Client: What surface of the target does this binder cover?

Consultant: The nanobody covers a helix near the C-terminus of NosL, a nitrous oxide reductase accessory protein from Campylobacterota, along with neighboring strands and a loop. All structures and binding effects here are computed estimates, untested by experiment.

Client: I number each chain sequentially, without an antibody scheme.

The target is: MKKTILSLLLCSGIGIAGTSFNTKVLLLDQNASDPVYQLPLKKYEKWLCEAELKNKKKVQFVSVKAMMQAYQHQEYFIKHHLLPTGIKTMYVQDFISGQRVDATKAVYVFGSRVNGPHGDDLIPFVSEENAKLFMMKHGGTKILPFSKLSKGLIRYLDM

The starting binder is: QVQLQESGGGLVQAGGSLRLSCAASGTISSNYNMGWYRQAPGKERELVASITATGFPKYADSVKGRFTISRDNAKNTVYLQMNSLKPEDTAVYYCAVFTYELDSGDKLTIYWGQGTQVTVSS

In silico complex, binder last:
């Protein structure tokens, strides 16, 4: 059976027995660098985040912290030609499974022993269950919703 | 509630080395970052290096390859090894501790040392 059938079912949302699977993943741009820290994306594939811009183009980031810096300071990044236009939608990938998820629906581990591409960072998951599994191995002090990813937190992580 | 005690500054000839130390004491959360800033006469205070609780270092471009930051978590102490010193490294060096409290309304707090003078003669 060809892998194409599975891809079509997942992309179209068609599920077997009335269920659907979201197996979409982020596709790494092998030659791009992050516009926030100027770090190569391919070195940090597990950390990959992506924004869809208002002009429907995509920009990729080395981590949650990188994407949140751009999102929270969009006017600065646009003024300085680091983003062509504003961000419409943001995606992260579950750090265990690699599943793509809307950043506003993910949960984030803060305070783990794992260092990100540019130091302290947030680690995204599709569910609290996956976050707790990660924390058993790597620590962490809190599981945060997207609404708690404040400018103050992002600044602290980048100090 | 956090007190910082810096040591290791002084006068050194260009090309020489110094090692700065800073011990933190008082009521400190379990997760905190540490760093070194410097302020030269007539200039703004700037980051030199920082290090996370797990030992991830960051450096200003002007000191990369010459300075090394490290920490001893058992002693709550941060170190800055400064090699190949240049006259432009002359400044007051300040130790910093960064804390963030989620439960207190996203409070970032920075504690500063009193500073230690580093003077590099040509």
């Amino acid at each position: 059976m060809k892998k194409t059938i599975l891809s079509l079912l997942l992309c179209s949302g068609i599920g077997i027995a009335g269920t659907s699977f979201n197996t979409k993943v982020l596709l790494l741009d092998q030659n791009a660098s992050d516009p926030v820290y100027q770090l190569p994306l391919k070195k940090y594939e597990k950390w990959l985040c992506e924004a869809e811009l208002k002009n429907k183009k995509k920009v990729q980031f080395v981590s949650v912290k990188a994407m949140m810096q751009a999102y929270q300071h969009q006017e600065y990044f646009i003024k300085h030609h680091l983003l062509p236009t504003g961000i419409k939608t943001m995606y992260v990938q579950d750090f265990i499974s690699g599943q793509r998820v809307d950043a506003t629906k993910a949960v984030y581990v803060f305070g783990s022993r794992v260092n990100g591409p540019h130091g302290d960072d947030l680690i995204p998951f599709v569910s609290e269950e996956n976050a707790k599994l990660f924390m058993m191995k790597h620590g962490g002090t809190k599981i945060l919703p997207f609404s708690k990813l404040s400018k103050g937190l992002i600044r602290y992580l980048d100090m | 509630q956090v007190q910082l005690q810096e040591s290791g500054g002084g006068l050194v000839q260009a090309g020489g080395s110094l090692r700065l130390s800073c011990a933190a004491s008082g009521t400190i959360s379990s997760n905190y970052n540490m760093g070194w800033y410097r302020q030269a006469p007539g200039k703004e205070r700037e980051l030199v290096a920082s290090i996370t609780a797990t030992g991830f270092p960051k450096y200003a471009d002007s000191v990369k390859g010459r300075f090394t930051i490290s920490r001893d978590n058992a002693k709550n102490t941060v170190y800055l090894q400064m090699n190949s010193l240049k006259p432009e490294d002359t400044a007051v060096y300040y130790c910093a501790v960064f804390t963030y409290e989620l439960d207190s309304g996203d409070k970032l707090t920075i504690y500063w040392g009193q500073g230690t003078q580093v003077t590099v003669s040509s």

Each step mutates the parent, meaning the best design so far. Take Y to N at position 100, in CDR3. Is the prediction a stronger binder, a weaker binder or no change?

Consultant: A much weaker binder is predicted. The binder's Y100 lies against the target's G152, L153 and Y156, hydrogen bonding to S150 and the L153 backbone. With asparagine, the complex cannot be modeled reliably, so its contacts are unknown. A small polar side chain probably cannot replace the ring on this helix face.

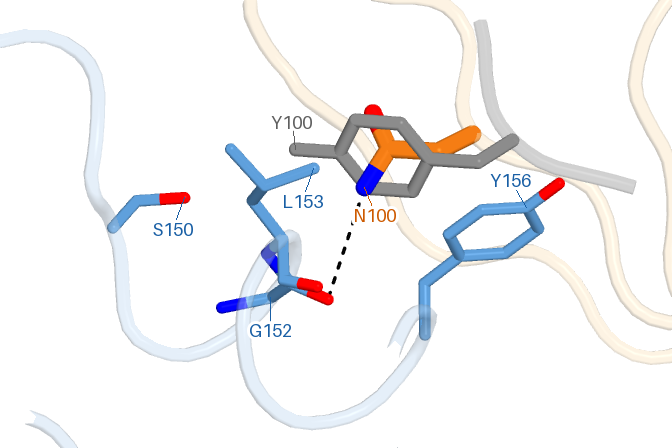
Y to N at position 100, with the old side chain gray, the new one orange, and target residues S150, G152, L153 and Y156 blue. The close-ups each come from a single predicted structure, whose polar contacts are dashed; the description keeps to bonds found in a majority of the models.

Client: Is L to F at position 102 expected to enhance or reduce affinity?

Consultant: It is expected to enhance it. This CDR3 leucine touches the target's F110, K142 and L144. Phenylalanine keeps those contacts and adds L153, although the binder's Y100 loses its hydrogen bond to that residue's backbone. The ring may fill this largely hydrophobic patch better. This variant becomes the parent.

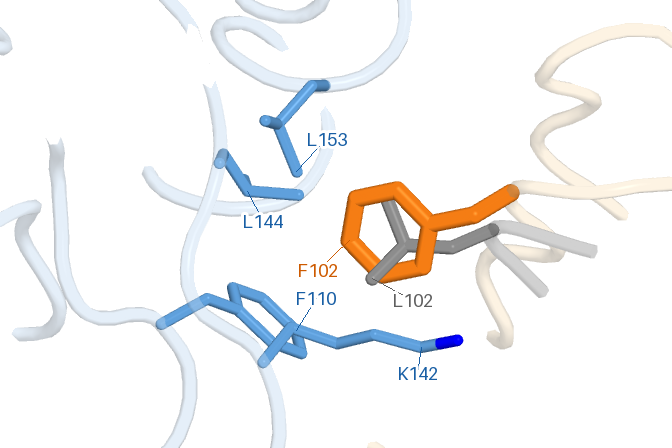
L to F at position 102, beside target residues F110, K142, L144 and L153.

Client: Does F to Y at position 56, together with Y to R at position 100, hurt binding?

Consultant: Yes, predicted binding falls sharply. In the parent, F56 in CDR2 rests on the target's N115, H118 and G119, while Y100 covers the helix. The variant has no trustworthy modeled position on the target. Putting a charge on a largely nonpolar face is a plausible cause, but the two mutations cannot be separated.

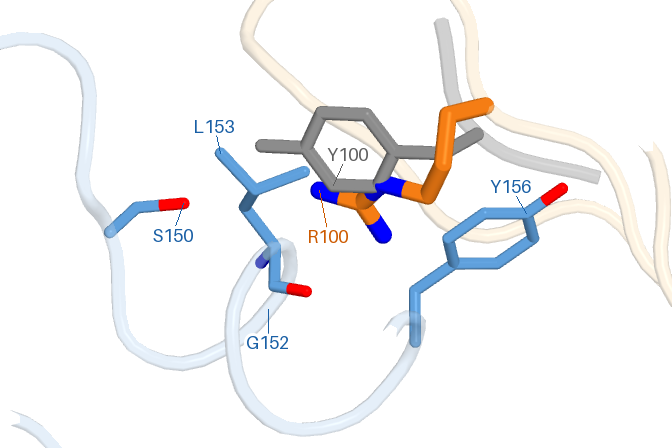
Y to R at position 100, beside target residues S150, G152, L153 and Y156.

Client: What is your verdict on N to E at position 31 with D to S at position 103?

Consultant: Neutral, with predicted binding about flat, so the parent stays. In CDR1, glutamate gives up N31's hydrogen bonds to the target's Y156, still touches F110 and reaches G111. In CDR3, serine loses D103's salt bridge to the target's K142 and finds no lasting partner. Neither polar interaction looks essential, unless the mutations offset each other.

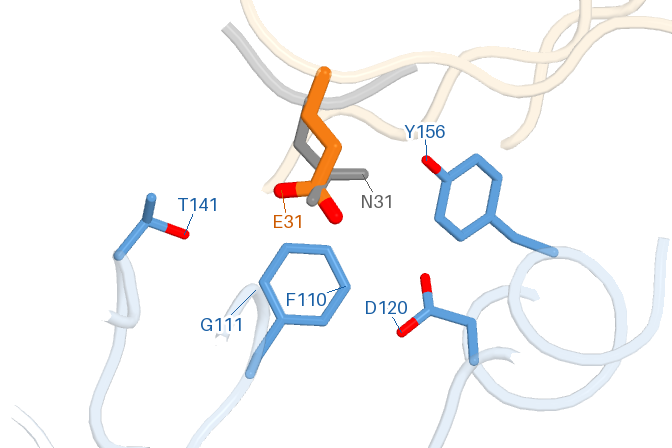
N to E at position 31, beside target residues F110, G111, D120, T141 and Y156.

Client: Would you expect Y to F at position 100 to help the binder engage the target?

Consultant: No, modeled engagement seems unaffected, and we keep tyrosine. Phenylalanine still covers the target's G152, L153 and Y156 but cannot hydrogen bond to S150. The salt bridge from the binder's D103 to K142 also disappears. This suggests the ring matters more than its hydroxyl.

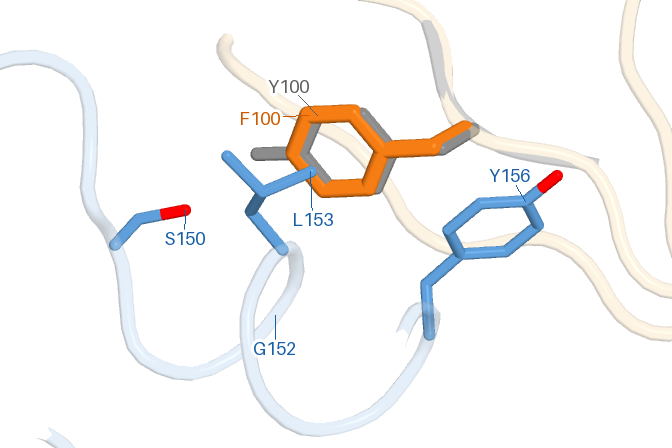
Y to F at position 100, beside target residues S150, G152, L153 and Y156.

Client: Does D to Y at position 106 weaken or strengthen the association?

Consultant: It is predicted to weaken it. The parent's D106, in CDR3, forms a salt bridge with the target's K148. Tyrosine leans against that lysine but has no negative charge to pair with it, which probably explains the loss. Aspartate stays.

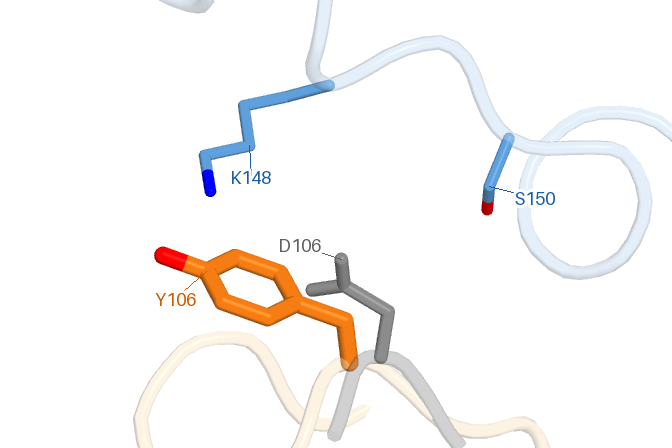
D to Y at position 106, beside target residues K148 and S150.

Client: How would you sort N to L at position 33: stronger, weaker or no change?

Consultant: No real change is predicted, so it is not adopted. This CDR1 asparagine touches the target's Y156 and hydrogen bonds to its backbone. Leucine contacts the terminal M159 instead. The new nonpolar contact may roughly repay what is lost.

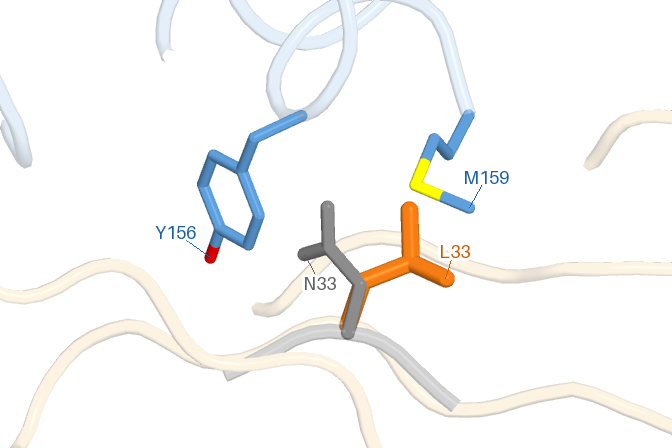
N to L at position 33, beside target residues Y156 and M159.

Client: Should D to W at position 106 be affinity-enhancing or affinity-reducing?

Consultant: It is expected to be strongly reducing, and is dropped. Like tyrosine, tryptophan touches the target's K148 at the expense of the salt bridge. Its bulk might add a further penalty, though the contacts do not show why it fares so poorly.

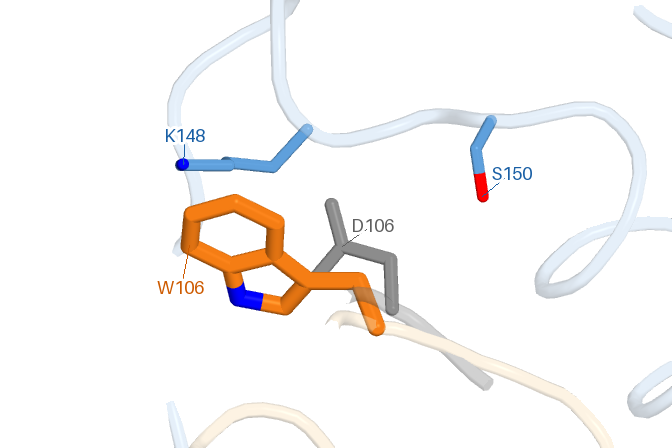
D to W at position 106, beside target residues K148 and S150.

Client: Does N to K at position 31 hurt binding?

Consultant: No, predicted binding is essentially unchanged, as is the parent. Lysine leaves the target's F110 and Y156 for the loop, touching G111 and hydrogen bonding to the backbones of G111 and S112. Variants with either charge here fare alike, so the position seems tolerant.

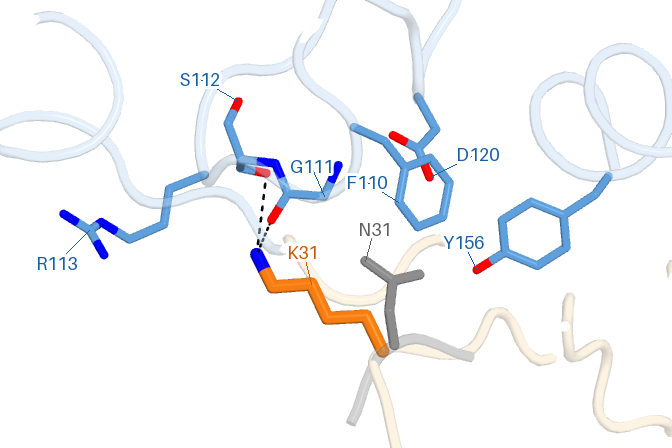
N to K at position 31, beside target residues F110, G111, S112, R113, D120 and Y156.

Client: How do you judge Y to M at position 100 with I to V at position 110?

Consultant: Unfavorable, since computed binding goes down, and neither is kept. Methionine touches the target's G152, L153 and Y156 but lacks the bond to S150. Valine loses the faint contact between the binder's I110, in CDR3, and the target's M159. The binder's K58 also leaves the target's H118. Phenylalanine at 100 manages without the S150 bond, so I suspect the missing ring, but valine may share the blame.

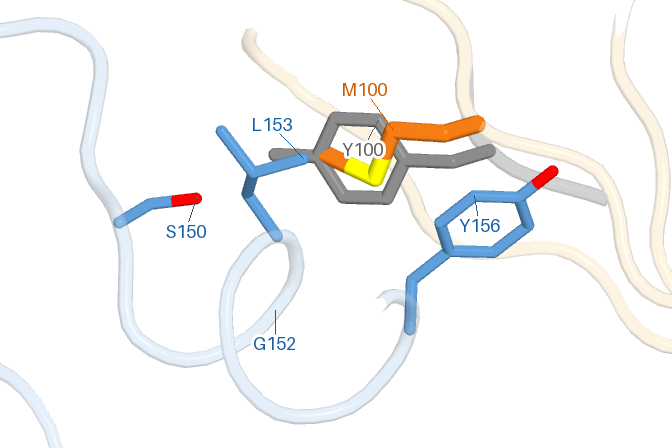
Y to M at position 100, beside target residues S150, G152, L153 and Y156.

Client: Would T to S at position 54 with F to L at position 102 help engagement?

Consultant: No, predicted engagement is about the same, so the parent stands. In CDR2, T54 touches the target's R113 and hydrogen bonds to N115. Serine leaves R113 and bonds to both N115 and D120, and the binder's T52 also gains a bond to D120. Leucine reaches the same residues as phenylalanine, this time including L153, and adds a backbone bond to the target's K148. The added bonds may compensate for the smaller side chain, or phenylalanine's advantage may depend on its surroundings.

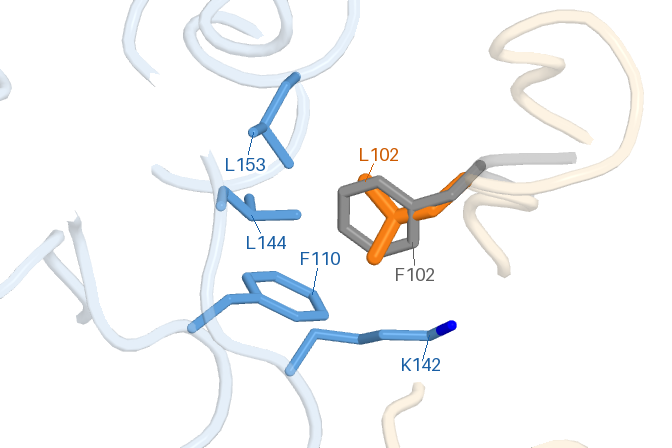
F to L at position 102, beside target residues F110, K142, L144 and L153.

Client: Does D to T at position 106 weaken or strengthen the association?

Consultant: It weakens the modeled association and is set aside. Threonine makes no persistent target contact, so the K148 salt bridge goes, as does the one between the binder's D103 and K142. A small residue and two large ones all do worse than aspartate, which points to charge as the common factor.

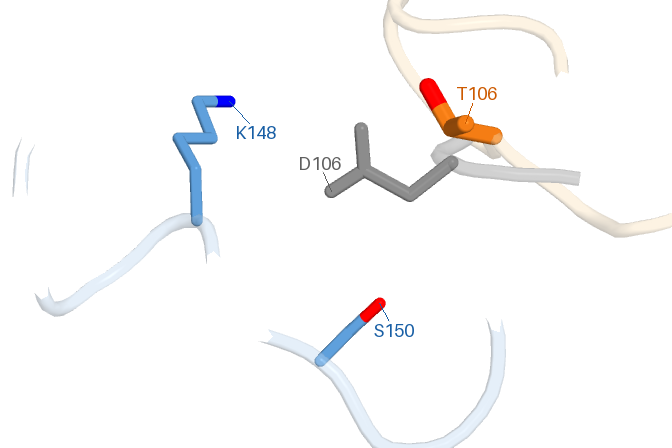
D to T at position 106, beside target residues K148 and S150.

Client: Which bin takes T to V at position 54 with P to I at position 57: stronger, weaker or no change?

Consultant: Stronger, by prediction, and both mutations enter the parent. Valine gives up threonine's contacts with the target's R113 and N115 and only grazes G111 and S112. Neither residue at 57 holds on to the target. Elsewhere, the binder's N33 gains a hydrogen bond to Y156 and its K58 trades a bond to the H118 backbone for one to M159, while N31 loses its backbone bond to Y156 and F56 leaves H118. Direct contacts do not explain the gain. CDR2 may settle differently, but neither mutation can be credited alone.

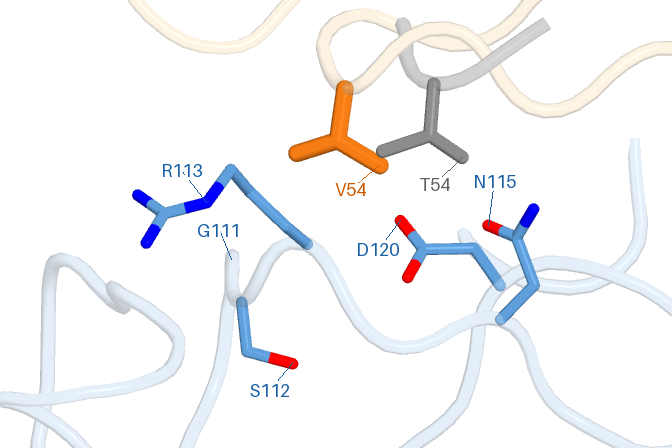
T to V at position 54, beside target residues G111, S112, R113, N115 and D120.

Client: Is F to N at position 56 with T to S at position 99 expected to enhance or reduce affinity?

Consultant: It is expected to enhance it, making this the new parent. F56 by now touches only the target's N115. Asparagine keeps that contact and hydrogen bonds to N115 and D120. The binder's T52 also bonds to D120, and its K58 meets G119. In CDR3, serine at 99 just brushes the target's Y156, as threonine does. A polar side chain plausibly suits this polar loop, though its effect is not isolated.

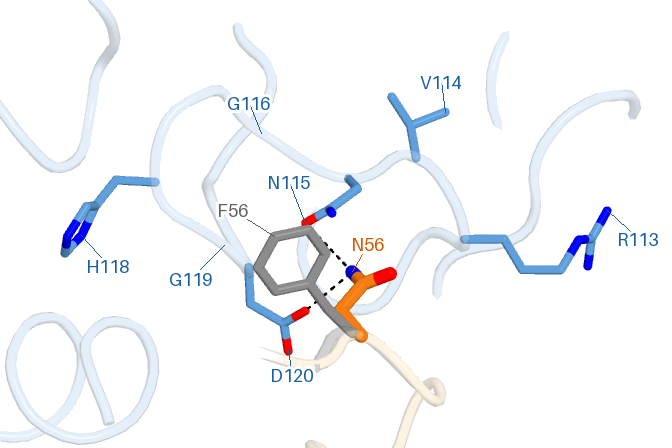
F to N at position 56, beside target residues R113, V114, N115, G116, H118, G119 and D120.

Client: Does G to S at position 35 with L to F at position 108 hurt binding?

Consultant: Yes, predicted binding suffers badly, and both are discarded. At the end of CDR1, serine only skims the target's M159, like glycine. In CDR3, L108 sits against the target's G152, R155 and Y156, and phenylalanine loses Y156. CDR2 gains some loop contacts, but the binder's N33 loses its bond to the Y156 backbone, S50 leaves M159, and T52 loses its bond to D120. Extra bulk at either position may shift the binder on the helix.

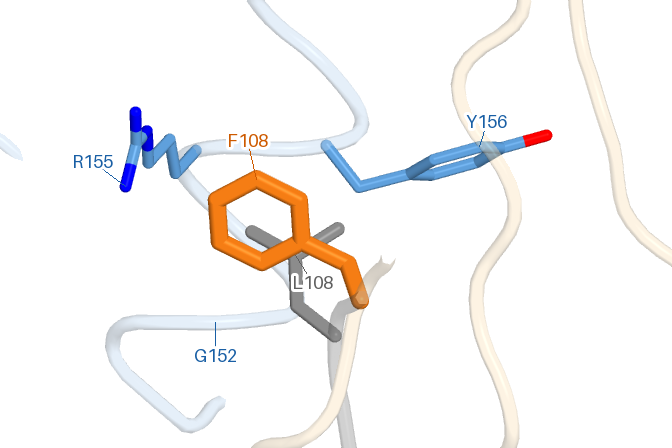
L to F at position 108, beside target residues G152, R155 and Y156.

Client: Which design comes out best overall?

Consultant: The one carrying L to F at position 102, T to V at 54, P to I at 57, F to N at 56 and T to S at 99. It is predicted to bind far better than the start, with a confidently modeled interface.

Its sequence is: QVQLQESGGGLVQAGGSLRLSCAASGTISSNYNMGWYRQAPGKERELVASITAVGNIKYADSVKGRFTISRDNAKNTVYLQMNSLKPEDTAVYYCAVFSYEFDSGDKLTIYWGQGTQVTVSS

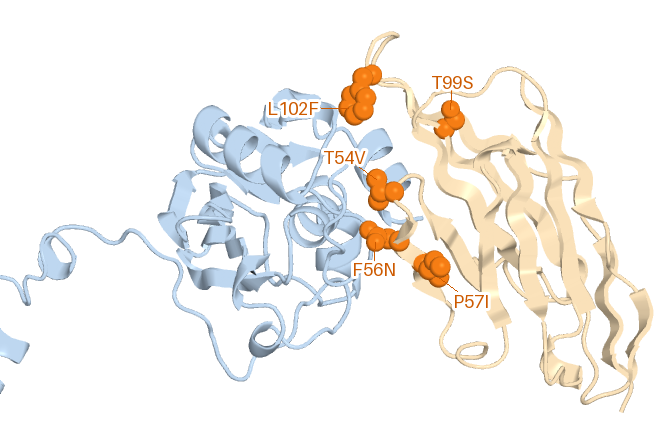
The whole final complex, with the target pale blue, the binder pale orange and side chains that differ from the start as orange spheres.

Client: So what does this target want from a binder?

Consultant: The predictions favor nonpolar CDR3 side chains over the helix and strands. Binder position 100 suits an aromatic ring, Y or F, against the target's G152, L153 and Y156, with F98 and L108 alongside. Position 102 suits a hydrophobe, preferably F, against the target's F110, L144 and L153. Position 106 wants a negative charge facing the target's K148.

In CDR2, the favored combination has V54 and I57, with T52 and N56 hydrogen bonding to the target's polar loop and K58 pairing with its D158. Binder positions 31, 33 and 103 appear more forgiving.

The predictions argue against polar or nonaromatic replacements at 100, removing the charge at 106, and enlarging 35 and 108 together.